# Fitting a nanobody to a peptidase M15A domain protein

The target, a peptidase M15A C-terminal domain-containing protein: MKGGVYRMLTKYFTIKELSHSDTAVARGIDNTPTGEVVHNLTELVENVLDPLREKYGKPIRVSSGYRSAVLNRSVNGATSSQHLLGQAADITVGSKEGNRRLFEIIRKELPFDQLIDEKDFSWVHVSFRTGKNRKQVLKL

The starting binder, a nanobody (VHH): QLQLVESGGGLVQAGGSLRLSCTASGSTYLEGWFRQGPGKEREFVAYIFSEDDETYYADSVKGRFTISRDNAKNTLYLQMNSLKSEDTAVYYCAAHRLYSTSKRVWGKGTRVTVSS

Here is the predicted structure of the unmutated complex.
């Protein structure tokens, strides 16, 4: 039986979703991840995003996951951004109150490298590094 | 009860080839291969997406290793060519249960030793 096979890496999130960018499509930028990036995204999903989705109980949108070097420059991303490595995702549920809930679930119950309240819970940035998590909490 | 059984490891001279197999019991998604060399952390080797059979490789093995899957036999393969001493490691297959966000399941591993 293969009914759930196409979601094997994650229960709720896929690599395609984590590497998709509307900006990349609009600007003709190739945002195809390498094997190293796919591995990092898999770790992020398995340890953070899937458990978060299950605890939150409702859909969570990934507004930005992996960003290639070209894409990262085109959106003025930091040169040391964890999005470049597939270690980070920007997520939202479409409301500040909901995003605060996401932030608190991660902070209290899940592993993470960085957890950032972006622009007063306009979205949440979360990253994960296997064996190297700093558990850094920021408000930007 | 998910069980993963790897096989095919052994001693091989540099430049040689080996084929690893991993057979899973139960309702699983066979995800890929990892390895752990002496004194090192377990590291990613290869993934295969089940839906599109898309494959991804660590840079260190790209072009030399090929991952494949036989869904009828619930078996994952790793063909290893042009082996180098740095490929010496215990190789593990990894899988997920189809209906759970539970952690990745590991096999017992199969040892590969590449001699010069």
């Amino acid at each position: 039986m293969k009914g759930g096979v196409y979601r094997m890496l994650t229960k709720y999130f896929t690599i395609k979703e984590l590497s998709h960018s509307d900006t990349a499509v609009a600007r003709g930028i190739d945002n195809t991840p390498t094997g190293e990036v796919v591995h990092n995204l898999t770790e992020l999903v398995e340890n953070v995003l899937d458990p978060l989705r299950e605890k939150y109980g409702k859909p969570i949108r990934v507004s930005s996951g992996y960003r290639s070097a070209v894409l990262n420059r085109s959106v003025n991303g930091a040169t040391s951004s964890q999005h470049l490595l597939g270690q980070a995702a920007d997520i939202t549920v479409g409301s500040k109150e909901g995003n605060r809930r996401l932030f608190e679930i991660i902070r209290k119950e899940l592993p993470f490298d960085q957890l950032i309240d972006e622009k007063d819970f306009s979205w949440v940035h979360v990253s994960f590094r296997t064996g190297k998590n700093r558990k850094q909490v920021l408000k930007l | 009860q998910l069980q993963l059984v790897e096989s095919g490891g052994g001693l091989v001279q540099a430049g040689g080839s080996l084929r690893l197999s991993c057979t899973a019991s139960g309702s699983t998604y066979l995800e890929g291969w990892f390895r752990q060399g002496p004194g090192k952390e377990r590291e990613f080797v290869a993934y295969i997406f089940s839906e599109d059979d898309e494959t991804y490789y660590a840079d260190s093995v790209k072009g030399r290793f090929t991952i494949s899957r036989d869904n009828a036999k619930n078996t994952l393969y790793l063909q290893m060519n042009s082996l180098k001493s740095e490929d010496t490691a215990v190789y593990y297959c990894a899988a997920h249960r189809l209906y759970s966000t539970s952690k990745r399941v590991w096999g017992k591993g199969t040892r590969v030793t590449v001699s010069s």

The nanobody sits against a target loop around Met8 and Leu9 and a helical stretch that runs past Val38, His39 and Thr42 to the acidic Glu43 and Glu46. Numbering is sequential along each chain, with no antibody scheme, and residues belong to the binder unless labelled as the target's. All structures and outcomes here are computed predictions, untested by experiment.

Each mutant is built on the baseline, meaning the best design so far.

## The hydrophobic patch and binding loops

We begin with Tyr29→Met/Phe49→Met/Thr101→Ile. Tyr29 rests on target Met8, Phe49 nestles among target Leu9, Ile15 and Val38, and Thr101 touches target Lys11 and Asp50 while hydrogen-bonding to target Glu54. For this variant, the predicted strength of binding shrinks sharply. No reliable bound arrangement emerges. Losing the aromatic rings or the threonine hydroxyl could be responsible.

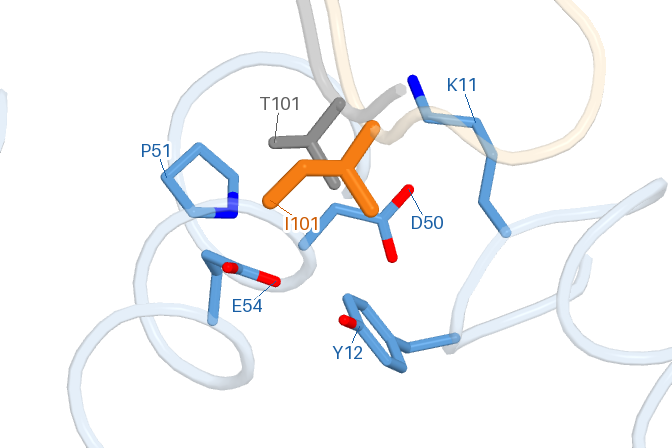
Thr101→Ile near target Lys11, Asp50 and Glu54, with the old side chain gray, the new one orange and target residues blue. Only one of the repeated predictions is pictured each time, with dashes for its possible hydrogen bonds; the text goes by what most predictions agree on, which may be fewer bonds.

Leu30→Tyr/Ser100→Thr changes two residues with no consistent target contact. With this pair, the modelled complex seems far more tightly bound, and it becomes the baseline. Neither new side chain makes steady contact either. Elsewhere, Arg104 gains a backbone hydrogen bond to target Glu46, while His96 stops packing against that glutamate. The benefit may be indirect, as the contacts don't explain its size.

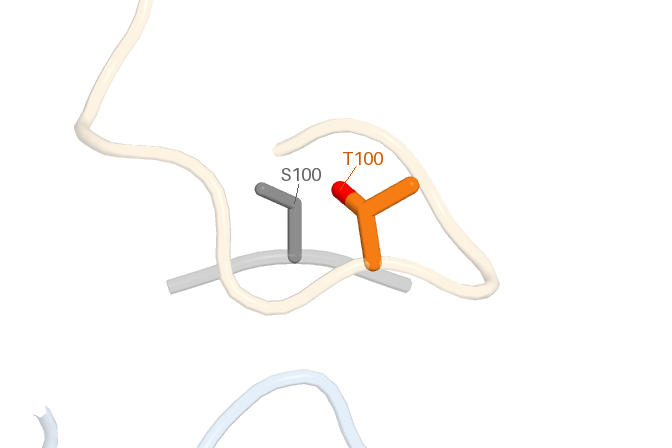
Ser100→Thr, with no target residue close enough to draw.

In Tyr47→Trp/Glu51→Asp/Thr100→Ala/Arg104→Tyr, Glu51 and Thr100 have little or no contact to lose. Tyr47 hydrogen-bonds to target His39 and leans on target Thr42, while Arg104 forms a salt bridge with target Glu43 and also holds target Glu46. Honestly, this mutant looks like a big step backward in the prediction, with no convincing placement. Tryptophan lacks the tyrosine hydroxyl, and position 104 loses its charge beside an acidic surface; either could matter.

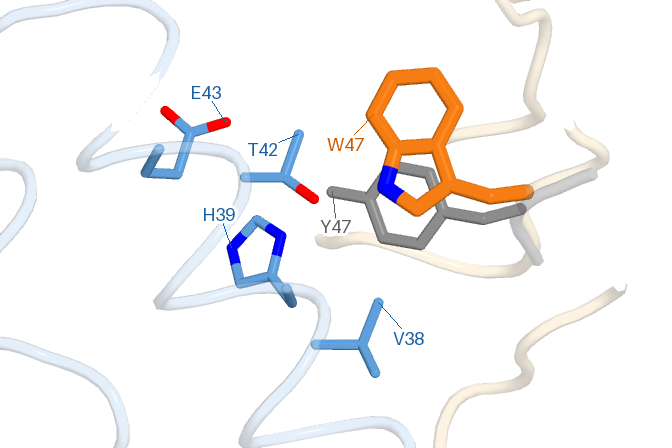
Tyr47→Trp overlaid on the baseline pose, near target His39 and Thr42.

Next comes Phe49→Trp/Ser50→Glu/Tyr99→Ser/Thr100→Asn. Phe49 covers target Ile15 and Val38, Ser50 grazes target Arg7, Tyr99 brushes target Thr10, and Thr100 has no regular partner. For this variant, computed binding strength drops steeply. The binder's position becomes uncertain. Tryptophan may be too bulky for the patch, though the other mutations cloud that reading.

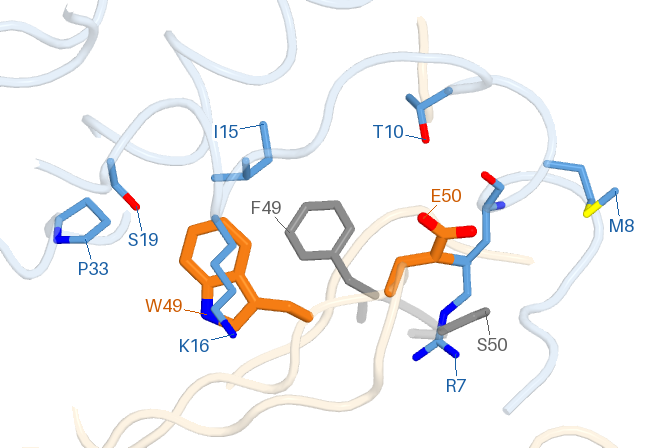
Phe49→Trp/Ser50→Glu, with target Arg7, Ile15 and Lys16 among the neighbors.

Glu31→Asp/Thr100→Ile shortens a side chain that skims target Thr42 and replaces the threonine, which has no stable contact. With these mutations, the predicted complex seems much more loosely bound. Neither new residue engages the target steadily. Arg104 loses its backbone hydrogen bond to target Glu46 and His96 packs there again. This reverses the earlier shift, suggesting that Thr100 may help shape the loop, although Asp31 could also be the cause.

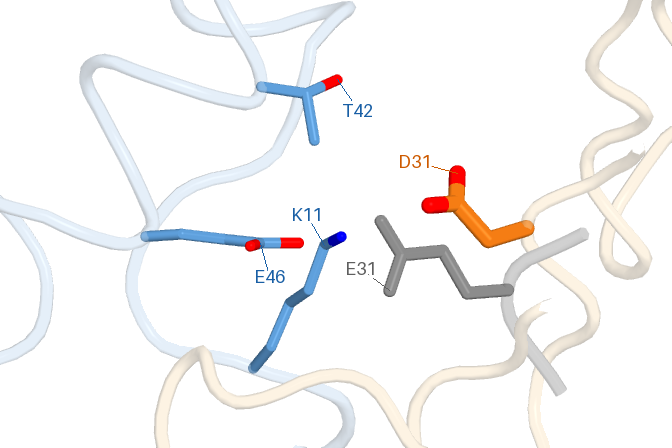
Glu31→Asp beside target Lys11, Thr42 and Glu46.

## The aromatic face

Phe49→Pro/Arg97→Leu replaces the ring lying on target Ile15 and Val38, plus an arginine that just reaches target Thr10. The mutant looks like a major predicted setback, and it finds no well-defined docking position. Proline probably covers the patch poorly, and its missing backbone NH could disturb the strand.

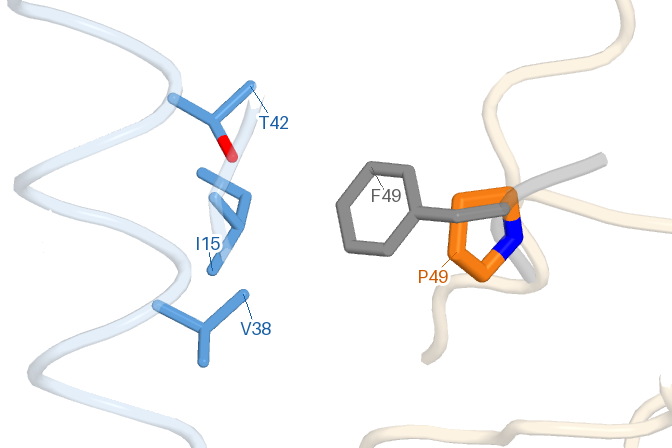
Phe49→Pro superimposed on the baseline pose, facing target Ile15, Val38 and Thr42.

Tyr47→Asn/Phe49→Ser/Tyr56→Trp/Tyr99→Arg exchanges four aromatics. Tyr47 meets target His39 and Thr42, Phe49 and Tyr56 share target Val38, and Tyr99 lightly touches target Thr10. For this variant, expected binding strength falls a long way. No dependable complex forms in the model. Small polar residues at 47 and 49 would plausibly leave much of the helix surface uncovered.

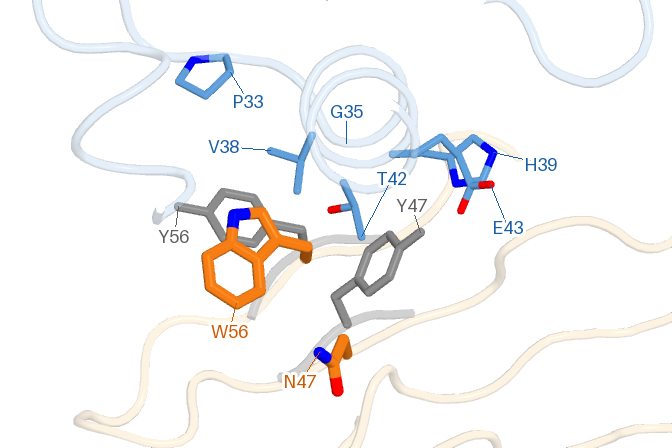
Tyr56→Trp/Tyr47→Asn laid onto the baseline pose, along target Gly35, Val38, His39 and Thr42.

In Glu31→Lys/Tyr56→Gln, the original glutamate grazes target Thr42 and the tyrosine rests on target Val38. With both replaced, the computed complex seems far more loosely bound, and its geometry is unresolved. Glutamine may be a poor substitute for a flat ring against valine, but the charge reversal at 31 is another candidate.

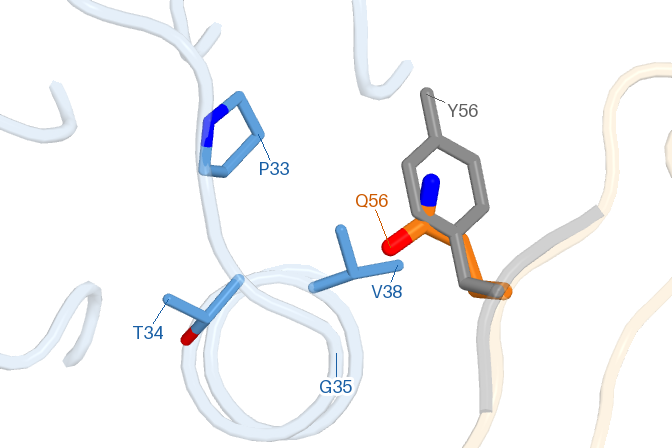
Tyr56→Gln mapped onto the baseline pose, near target Pro33, Gly35 and Val38.

## The acidic helix and the neighboring loop

Now consider Tyr29→Thr/Asp53→Gly/His96→Lys/Arg104→Lys. Tyr29 brushes target Thr10, His96 packs against it, Asp53 has no steady partner, and Arg104 engages target Glu43 and Glu46. Honestly, this mutant looks like an improvement in the model, and all four mutations carry forward.

Lys104 forms salt bridges with both glutamates and keeps the backbone hydrogen bond. Thr29 settles on target Met8 and Leu9, Lys96 stays on target Thr10, and Gly53 remains unengaged. Tyr47 also gains a hydrogen bond to target Thr42, and the backbone of Thr100 pairs with that of target Lys11. Better charge pairing and a closer loop fit are plausible reasons, but no single mutation can claim the gain.

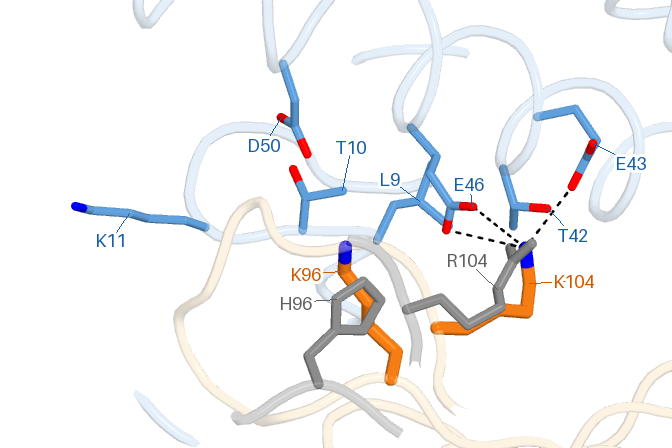
Arg104→Lys/His96→Lys near target Thr10, Glu43 and Glu46.

Tyr30→Thr/Phe49→Gln/Thr100→Ile starts from this adjusted interface. Tyr30 now lies on target Leu9 and Thr42, Phe49 touches target Arg7, Leu9, Ile15 and Val38, and Thr100 has its backbone bond to target Lys11. For this variant, predicted binding weakens greatly, leaving no trustworthy pose. Trading both rings for polar side chains likely strips away hydrophobic packing.

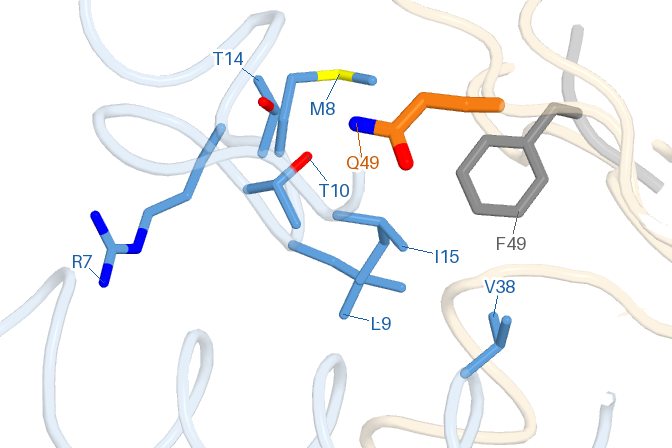
Phe49→Gln among target Arg7, Leu9, Ile15 and Val38.

Tyr30→Gln/Asp52→Gly/Tyr99→Arg/Thr100→Ser revisits those Tyr30 and Thr100 contacts, along with Asp52's salt bridge to target Arg7 and Tyr99's glancing contact with target Lys11. With these mutations, the modelled complex seems much looser. Gln30 keeps target Leu9 but not target Thr42, Gly52 and Arg99 make no steady contact, and Ser100 lacks the backbone bond. Tyr47, Phe49 and Tyr56 also give up some contact, which suggests that the wider face sits less snugly.

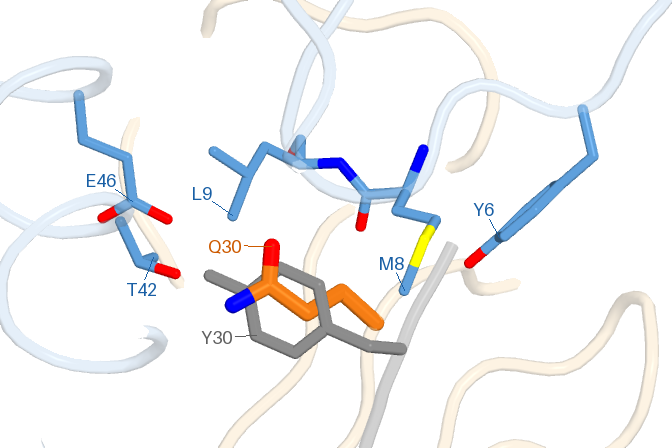
Tyr30→Gln beside target Leu9, Thr42 and Glu46.

In Thr29→Trp/Tyr99→Asp/Lys104→Asn, the threonine sits on target Met8 and Leu9, the tyrosine skims target Lys11, and the lysine bridges target Glu43 and Glu46. This one looks like a large step backward computationally, with no clear binding mode. Asparagine cannot make those salt bridges, and tryptophan may crowd the target loop.

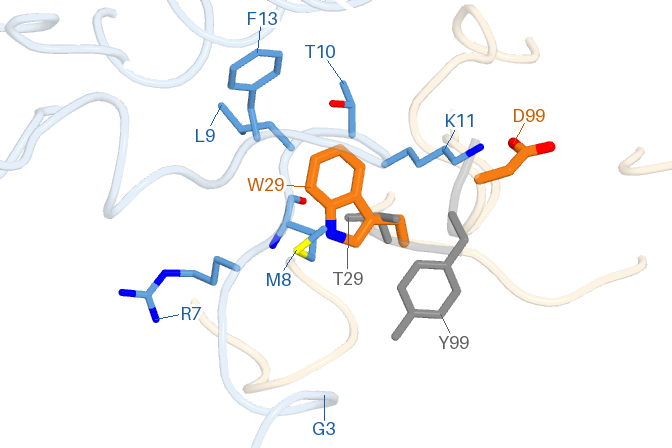
Thr29→Trp/Tyr99→Asp overlaid on the baseline pose, by target Met8, Leu9 and Lys11.

## Around target Arg7

Ser50→Leu/Glu54→Val/Tyr99→Gly alters a serine without steady contact, a glutamate lying against target Arg7, and the tyrosine grazing target Lys11. For this variant, the predicted strength of binding grows, making it the baseline. Val54 still packs against target Arg7, Leu50 and Gly99 remain peripheral, and Tyr47 loses its contact with target Val38. These contacts offer no clear explanation for the gain.

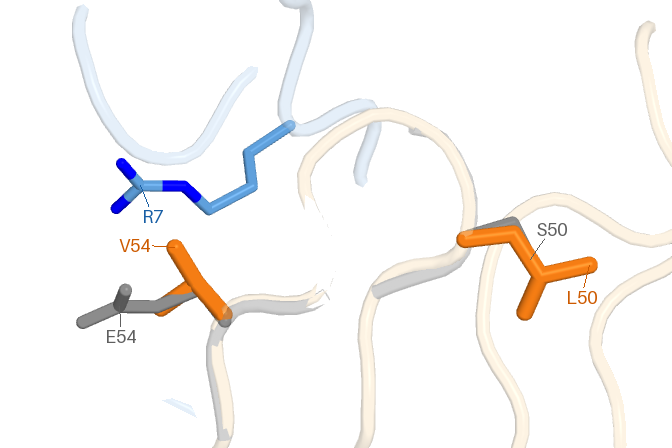
Glu54→Val/Ser50→Leu with target Arg7.

Tyr56→Ala/Lys104→Gln replaces a tyrosine that hydrogen-bonds to target Arg7 and spreads over target Ile15, Gly35 and Val38, plus the lysine paired with target Glu43 and Glu46. With this pair, the predicted complex seems far less tightly bound. The binder cannot be placed reliably, perhaps because it loses aromatic packing and charge pairing together.

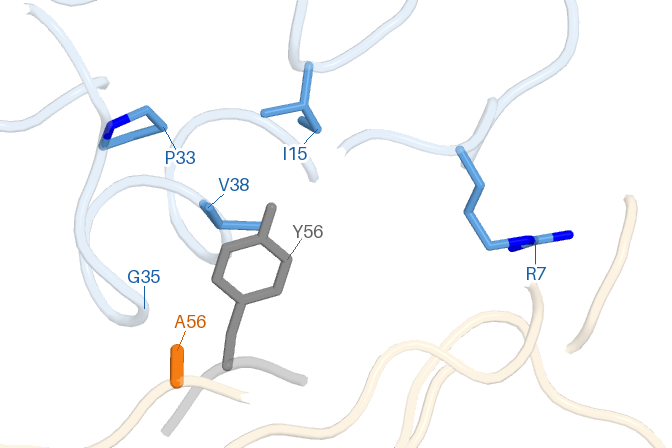
Tyr56→Ala near target Arg7, Ile15, Gly35 and Val38.

Thr29→Ile/Tyr56→Ile/Thr100→Leu/Lys103→Ser changes that same tyrosine. Thr29 touches target Met8, Thr100 bonds to the backbone of target Lys11, and Lys103 rests on target Glu46 while hydrogen-bonding to target Asn47. Honestly, the mutant looks like a big step down in predicted binding.

Ile29 keeps target Met8, but Ile56 reaches only target Gly35 and Val38. Leu100 loses the backbone bond and Ser103 disengages. Tyr30 trades packing on target Leu9 for a hydrogen bond to target Glu46, and Tyr47 lets go of target Thr42. These scattered losses probably add up.

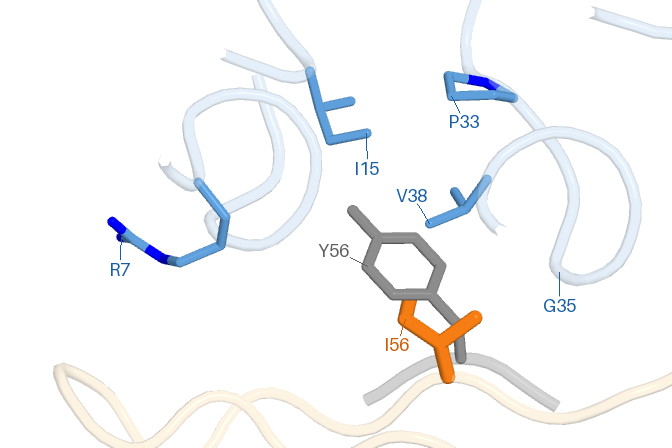
Tyr56→Ile with target Arg7, Ile15, Gly35 and Val38.

## The whole interface

The best design combines Leu30→Tyr/Ser100→Thr, Tyr29→Thr/Asp53→Gly/His96→Lys/Arg104→Lys and Ser50→Leu/Glu54→Val/Tyr99→Gly. It is predicted to bind far better than the start, with a confidently modelled interface.

Its sequence: QLQLVESGGGLVQAGGSLRLSCTASGSTTYEGWFRQGPGKEREFVAYIFLEDGVTYYADSVKGRFTISRDNAKNTLYLQMNSLKSEDTAVYYCAAKRLGTTSKKVWGKGTRVTVSS

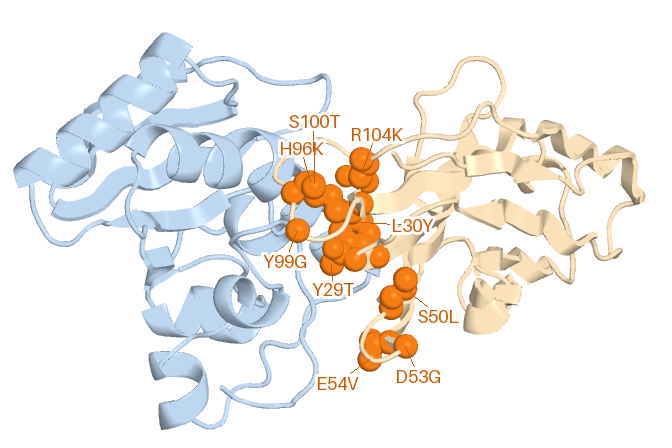
The final complex, with the target pale blue, the binder pale orange and the changed side chains as orange spheres.

The predictions favor an aromatic core: Phe49 and Tyr56 over target Arg7, Ile15 and Val38, Tyr47 hydrogen-bonding to target His39 and Thr42, and Tyr30 on target Leu9. Complementary charges flank it, with Lys104 facing target Glu43 and Glu46 and Asp52 pairing with target Arg7. The favored design also keeps compact threonines at 29, 100 and 101 beside the target loop, and a long Lys103 reaching target Asn47.

Since the mutations always came in groups, the cautions are inferences. Every mutant that replaced Tyr47, Phe49, Tyr56 or Thr100, or removed the positive charge at 104, fared far worse in the models, even when tryptophan kept a position aromatic. The predictions favor preserving those features and exploring peripheral positions such as 50, 53 and 99.